The target is an FHA domain-containing protein from Actinomycetota.

Target sequence: MAPYLDVRKAAGSELFALETDQMTLGSDAANDITVSDRKVSRVHAVLQRYSVGWFLRDLDSTNGTYIKGVRLSSVHQLRHGDEIRVGDTTVVYRDPATISDPHRTLVTEPPPELTRREREVLIVLCRPLLSGGPFVEPASVRQMAKQLHVTEAAIKDHLGNLYRKFEIEGTGERRRLRLANEVLERGALTVAELRDGDAGTAT

Starting nanobody, numbered sequentially along the chain: QVQLVESGGGLVQAGGSLRLSCAASGSISRYLQTGWYRQAPGKQRELVAAIRRLVPTYYADSVKGRFTLSRDNAKNTVYLQMNSLKPEDTAVYYCNVNGSDEYWGQGTQVTVSS

In silico complex, binder last:
Amino acid sequence: MAPYLDVRKAAGSELFALETDQMTLGSDAANDITVSDRKVSRVHAVLQRYSVGWFLRDLDSTNGTYIKGVRLSSVHQLRHGDEIRVGDTTVVYRDPATISDPHRTLVTEPPPELTRREREVLIVLCRPLLSGGPFVEPASVRQMAKQLHVTEAAIKDHLGNLYRKFEIEGTGERRRLRLANEVLERGALTVAELRDGDAGTAT
Amino acid sequence: QVQLVESGGGLVQAGGSLRLSCAASGSISRYLQTGWYRQAPGKQRELVAAIRRLVPTYYADSVKGRFTLSRDNAKNTVYLQMNSLKPEDTAVYYCNVNGSDEYWGQGTQVTVSS
Repeated sequence: MAPYLDVRKAAGSELFALETDQMTLGSDAANDITVSDRKVSRVHAVLQRYSVGWFLRDLDSTNGTYIKGVRLSSVHQLRHGDEIRVGDTTVVYRDPATISDPHRTLVTEPPPELTRREREVLIVLCRPLLSGGPFVEPASVRQMAKQLHVTEAAIKDHLGNLYRKFEIEGTGERRRLRLANEVLERGALTVAELRDGDAGTAT
Repeated sequence: QVQLVESGGGLVQAGGSLRLSCAASGSISRYLQTGWYRQAPGKQRELVAAIRRLVPTYYADSVKGRFTLSRDNAKNTVYLQMNSLKPEDTAVYYCNVNGSDEYWGQGTQVTVSS
């Protein structure tokens, strides 16, 4: 039996099974888990499954995501009975089976914790990979500097820190592609974040 | 390290079909791009078809509707089904993965006689 979310409403509960490895939560009907609440962002949070469990991450929502009254500032591993608050809505995580998940081929753990700035840099790096053309190229340092309104030296500093954080080896241009590949493989960014207009362009 | 071994090339008459296989020594589903290039004598190498992580499968205009790329993740194998072959499809076909690193197969010859 898969874990599920119990979205509590005044008239009762709506249950959403966690059936895929990545599920979005928000007020927009296109989310996997729709929360009809005016204080909930259109794409508010994401739930991601790893071999060690399910994790919740706030997607820079307007009003934040709370567990036990504490605003999430980083990815949080969900435990049975966790009460998640988004807007005025309470969502309860339930895991009736505590073991024996057949998803043994999953990435073992979530990627390293990212600051908001690091996430913005990675989004700009990876966004060109959404193009339909024949080339597999992440953003150049010059393109990133332009989009983030910083110097190329600042971009190189950010990239250097990210190479260390993701343990990216080597030198030269391939490092940006290796970083982009690792970021996407480990789920550090979602497709939703890459397609979100320029909401993450400010510091 | 990933080793790529192509098979399934050969001589075929125009209008015929071939299925190319590319067996990988390790997981290929994690790469940003996996697919096939081809190179005819005296021509530049061109991307024929590729499975890509974030976007639909790419096909070169010259092969759309005739070629189908598929992947079997359990076997770490990529297939290129080539139907309605033309003499212009004559080339060496190379399996390629690209992402964290880039790897190439040794190539397999496809010859389409008129």

All the structures and binding outcomes here come from computation, and none has been measured.

Trial 1 makes the replacement R52L in the binder's CDR2 loop, where the arginine hydrogen-bonds to the backbone of target G132 and G133 and rests against G132. In the prediction, R52L appears to impair binding. The variant has no reliable pose, but a leucine side chain cannot donate hydrogen bonds, which may cost it the hold on this glycine loop. The starting design remains the parent sequence.

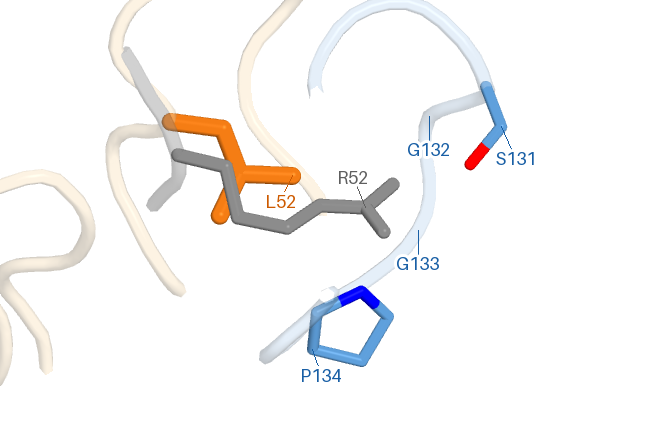
R52L near target G132, G133 and P134, with the old side chain in gray, the new one in orange and target residues in blue. Only one of the repeated predictions is pictured each time, with dashes for its possible hydrogen bonds; the text goes by what most predictions agree on, which may be fewer bonds.

Trial 2 tests L32K in CDR1. The leucine sits against target V136, L177 and N181, with a backbone hydrogen bond to N181. The predicted change in binding is a large decrease. No dependable structure emerges, though putting a charge among these largely nonpolar neighbors is a plausible cause.

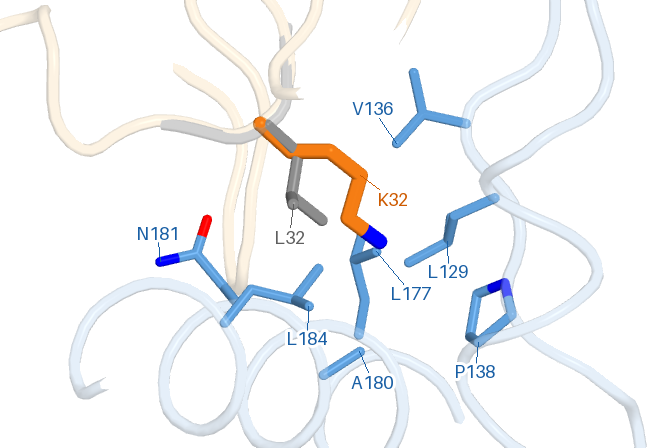
L32K, overlaid on the parent's pose, among target L129, V136, L177, N181 and L184.

Trial 3 is Y31S, at a CDR1 tyrosine that only grazes target N181. It probably makes no difference to modelled binding. The serine finds no lasting contact, and binder R52 stops leaning on target G132. The ring seems to contribute little, and the parent sequence stays as it is.

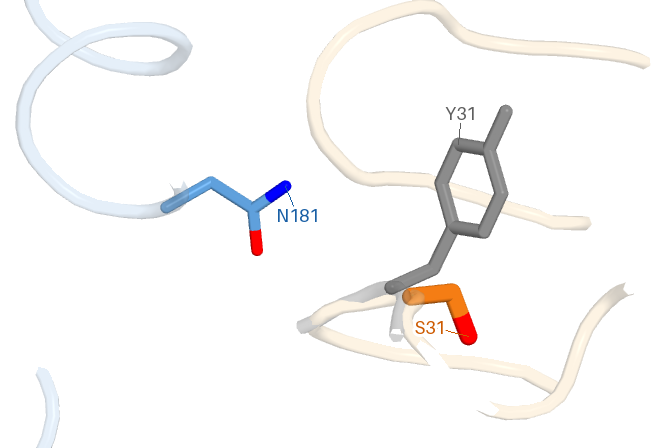
Y31S beside target N181.

Trial 4 moves to CDR3 with G99I, where the glycine makes a backbone hydrogen bond to target R174. Once G99I is introduced, the computed interaction weakens. The pose is uncertain, but a branched side chain may crowd this close approach or restrict the loop's shape.

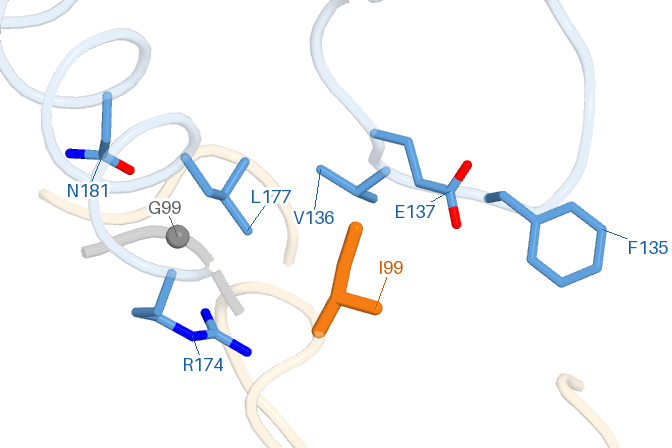
G99I, overlaid on the parent's pose, near target V136, R174 and L177.

Trial 5 combines L32A+D101G, changing the leucine that touches target V136, L177 and N181 and the CDR3 aspartate that forms a salt bridge with target R178. Introducing the pair is expected to lower binding sharply, and no trustworthy pose results. Lost nonpolar bulk and lost charge could both matter, and their shares cannot be separated.

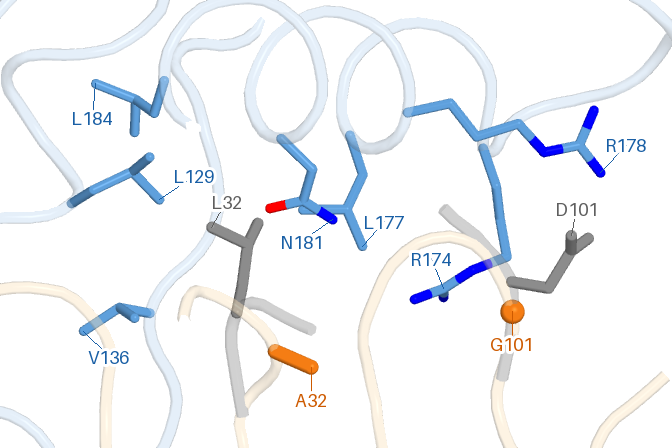
L32A+D101G with target V136, L177, R178 and N181.

Trial 6 tries L32I, again at the leucine lying against target V136, L177 and N181. L32I is a predicted loss for binding. Its contacts cannot be placed with confidence. Since isoleucine is just as large and oily but branches nearer the backbone, shape seems to matter here too.

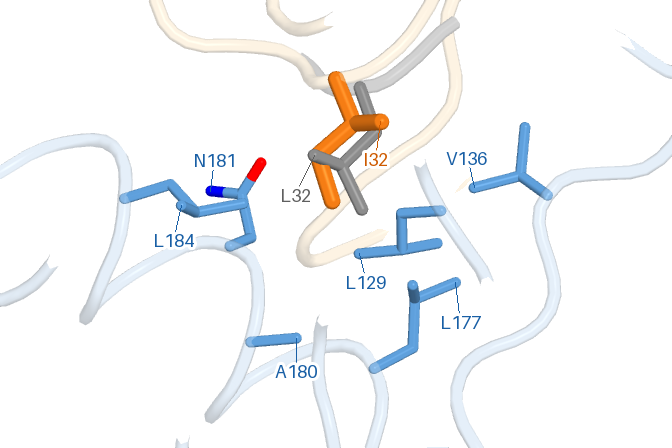
L32I among target L129, V136, L177 and N181.

Trial 7 makes L54Y in CDR2, where the leucine touches target L129, L130 and L184. L54Y appears to improve predicted binding. The tyrosine meets target L130, L184 and V191 and makes a backbone hydrogen bond to R195, while binder R52 loses its packing against target G132. The longer aromatic side chain probably reaches further across this hydrophobic helical surface. L54Y joins the parent sequence.

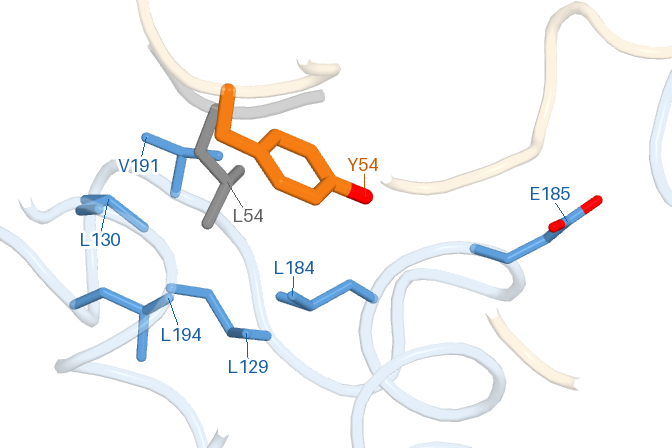
L54Y with target L129, L130, L184, V191 and L194.

Trial 8 tests L32F, enlarging the leucine that contacts target V136, L177 and N181. The computed effect on binding is a decrease. The phenylalanine touches target L129, V136 and L184, with a backbone hydrogen bond to E185. Binder Y54 gains a hydrogen bond to the target's L184 backbone, and binder Y58 reaches target G133. However, binder Q33, R53 and Y54 lose their respective contacts with target V136, E185 and L130. In this setting, the ring may fit only at its neighbors' expense.

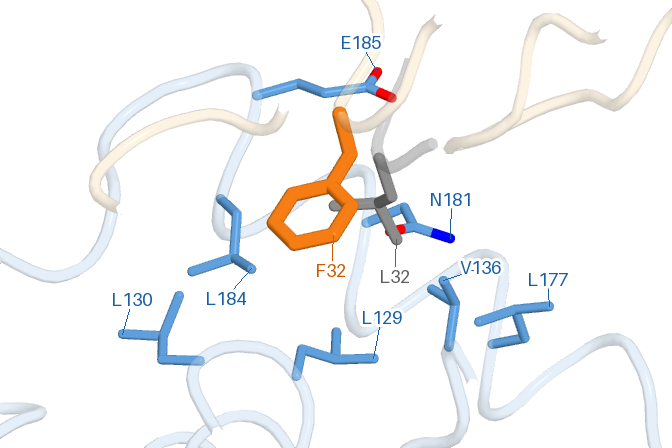
L32F among target L129, V136, L184 and E185.

Trial 9 is R30H, at a CDR1 arginine that lies against target E185 and forms a salt bridge with it. R30H probably leaves predicted binding where it was. The histidine makes no consistent contact, suggesting that the salt bridge is dispensable. The parent sequence keeps R30.

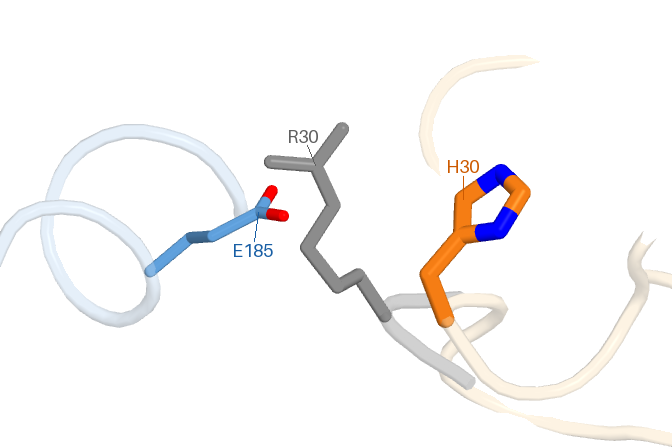
R30H beside target E185.

Trial 10 pairs R52V+D101Q. Binder R52 hydrogen-bonds to the backbone of target G133 and touches V136, while binder D101 pairs with target R178. Once both replacements are in, the modelled interaction weakens greatly, with no clear pose. Valine lacks arginine's reach and hydrogen-bond donors, and glutamine lacks aspartate's charge, so either or both could be responsible.

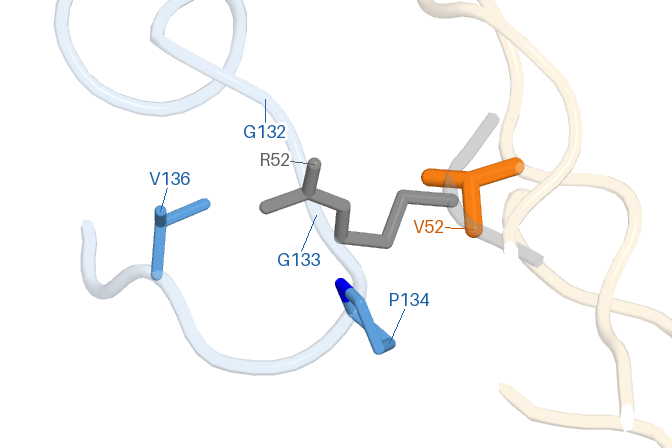
R52V near target G132, G133, P134 and V136.

Trial 11 makes Q33W in CDR1, where the glutamine rests on target V136. Introducing Q33W is predicted to lower binding substantially. There is no reliable structure to inspect, but tryptophan may simply be too bulky for the space beside this target loop.

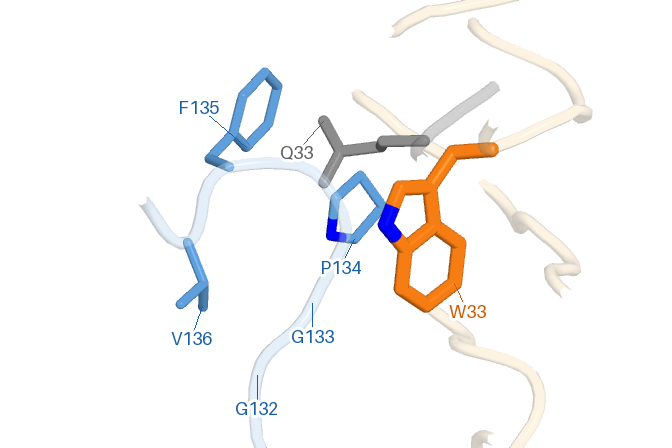
Q33W alongside the target stretch from G132 to V136.

Trial 12 tries R30S, replacing the arginine paired with target E185. R30S is neutral for computed binding. The serine gives up the salt bridge and makes a backbone hydrogen bond to target N181. This again suggests that position 30 needs no positive charge, and the parent sequence is unchanged.

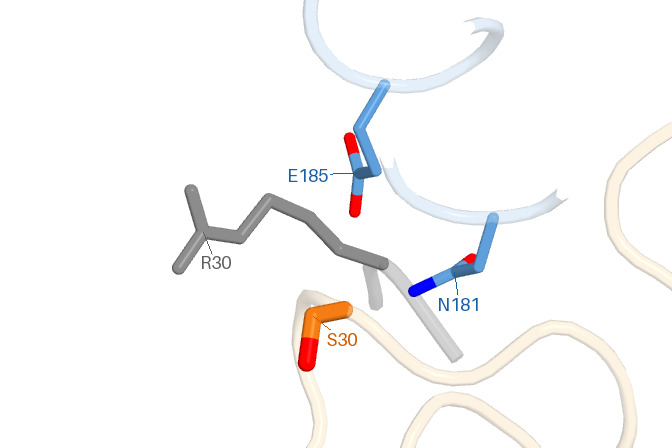
R30S with target N181 and E185.

Trial 13 tests R53W, at a CDR2 arginine that also forms a salt bridge with target E185. R53W appears to improve modelled binding. The tryptophan settles on target L184, binder R30 gains a backbone hydrogen bond to target N181, and binder Y58 meets target G133. Binder Y54 shifts toward target L129 and away from L130, L184 and V191. Covering a hydrophobic side chain may be worth more here than a charge pair that competes with water. The parent sequence now carries R53W+L54Y.

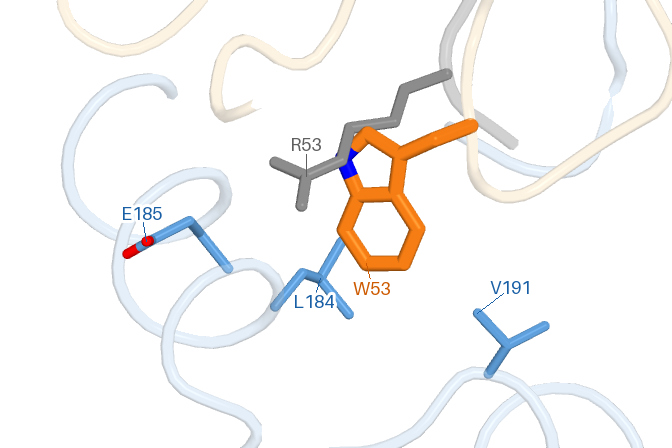
R53W near target L184, E185 and V191.

Trial 14 combines Y54V+S100W. Binder Y54 touches target L129, while S100 in CDR3 nestles against target R178 and N181, with backbone hydrogen bonds to both and a side-chain bond to N181. The predicted change in binding is a steep drop, and the pose is unresolved. Valine may cover too little surface, tryptophan may crowd the helix, or both.

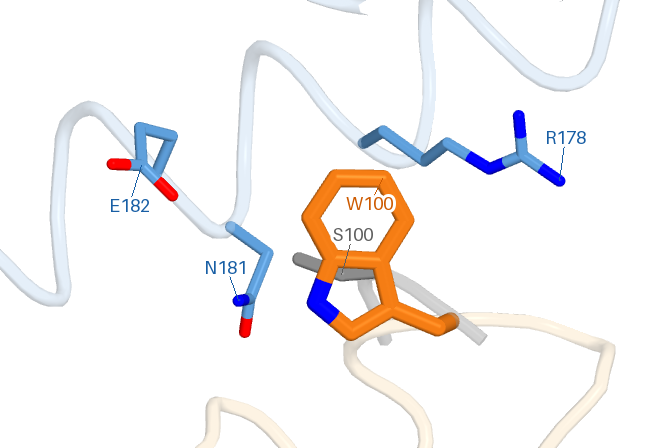
S100W beside target R178, N181 and E182.

Trial 15 is V55T, at a CDR2 valine resting on target L130. According to the prediction, V55T probably impairs binding. The threonine still touches L130. Binder W53 and Y54 gain contacts with target E185 and L130 respectively, while binder S100 loses its packing against target R178. Because threonine and valine are similar in shape, a likely cost is the polar hydroxyl next to a leucine.

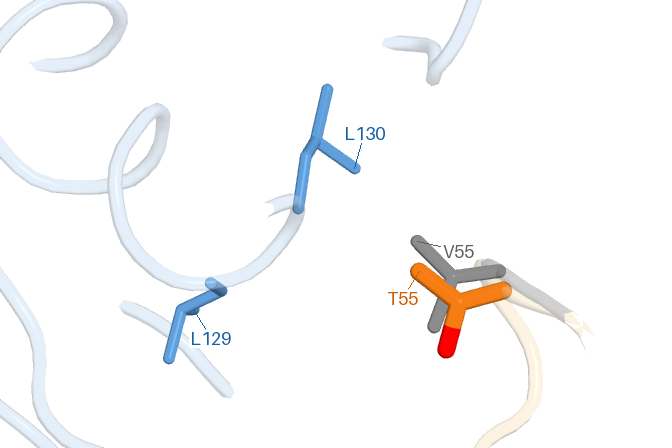
V55T with target L129 and L130.

Trial 16 makes S100P, at the serine that touches and hydrogen-bonds to target R178 and N181. With S100P in place, the computed interaction weakens. Proline keeps a backbone hydrogen bond to R178 and still touches N181, but neither it nor binder R30 now hydrogen-bonds to that asparagine. Proline has no hydroxyl or backbone NH to offer, which plausibly explains the result.

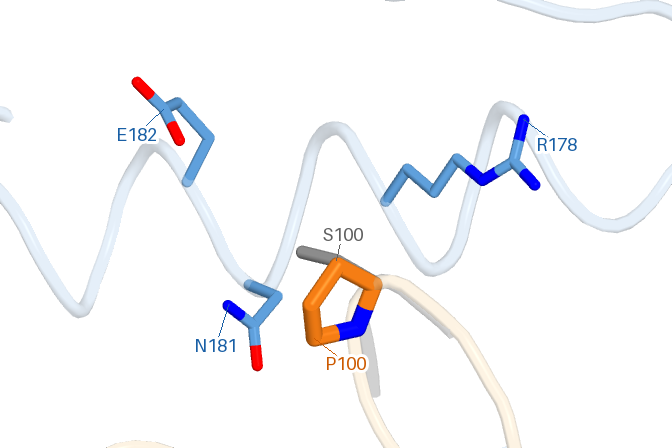
S100P near target R178, N181 and E182.

Trial 17 pairs Q33E+D101E, changing the glutamine against target V136 and the aspartate bridged to target R178. Introducing them is expected to reduce binding severely, and no dependable pose is found. A charge beside the valine could be costly, as could a longer acid that misaligns the salt bridge, but the trial cannot distinguish these.

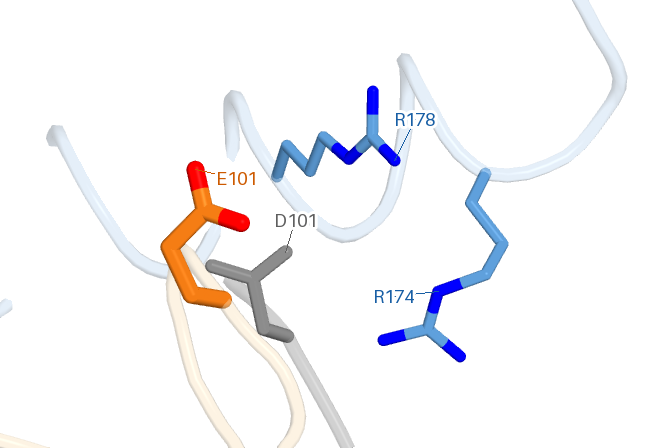
D101E with target R174 and R178.

Trial 18 combines R30H+L32F. Binder R30 touches target E185 and makes a backbone hydrogen bond to N181, while binder L32 lies against target V136, L177 and N181. R30H+L32F is a predicted gain for binding and enters the parent sequence. The histidine keeps the arginine's contacts and adds a hydrogen bond to E185. The phenylalanine sits on target L129 and L184, with a backbone hydrogen bond to N181.

Nearby, binder W53 spreads onto target N181 and E185, and binder Y54 trades target L129 for L130. Binder Q33 and S100 lose their packing on target V136 and R178 respectively. Before R53W, R30H alone was neutral and L32F alone unfavorable in the predictions, so the gain may depend on their pairing, on W53, or on both.

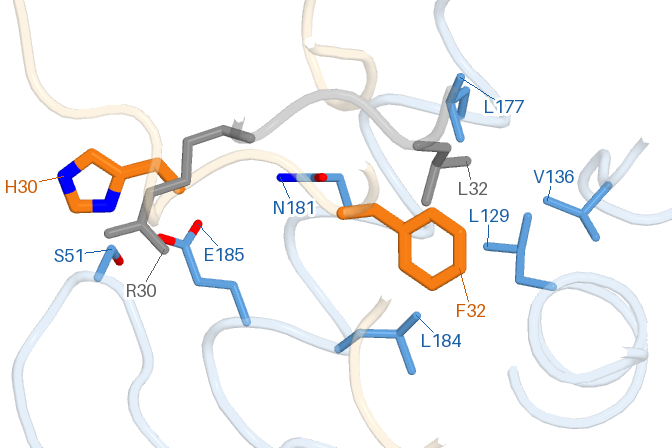
R30H+L32F among target L129, V136, L177, N181, L184 and E185.

The best design overall carries R30H+L32F+R53W+L54Y. It is predicted to bind far better than the starting nanobody, and its interface is modelled with confidence.

Final sequence: QVQLVESGGGLVQAGGSLRLSCAASGSISHYFQTGWYRQAPGKQRELVAAIRWYVPTYYADSVKGRFTLSRDNAKNTVYLQMNSLKPEDTAVYYCNVNGSDEYWGQGTQVTVSS

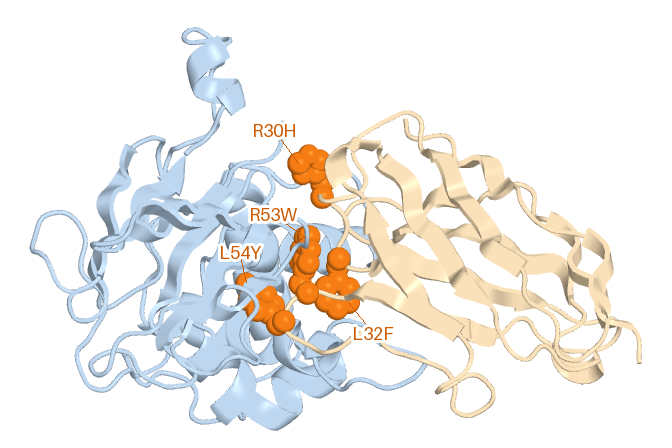
The whole final complex, with the target in pale blue, the binder in pale orange and the side chains that differ from the start as orange spheres.

For this target, the predictions favor aromatic side chains over the hydrophobic patch formed by its L129, L130, L184, V191 and L194. Binder W53 and Y54 each improve computed binding, and neighboring position 55 does better with nonpolar valine than with threonine. Position 32 calls for a hydrophobic side chain whose shape suits its surroundings: leucine in the earlier designs, or phenylalanine alongside H30 and W53. Binder positions 30 and 31 are more forgiving, and salt bridges to target E185 appear optional.

Around that patch, the predictions favor keeping the polar contacts. Binder R52 hydrogen-bonds to the target backbone at G133, next to where binder L47 and Y58 rest on target P134. In CDR3, small G99 and S100 hydrogen-bond to the target helix bearing R174, R178 and N181, helped by binder N98, while the binder's acidic D101 and E102 pair with target R178 and R174. The replacements to avoid are lysine or isoleucine at 32, bulky side chains at 33 or 99, aliphatic ones at 52, and proline at 100. Keeping D101 is also prudent, although the large predicted losses that accompany its replacement always involve a second change.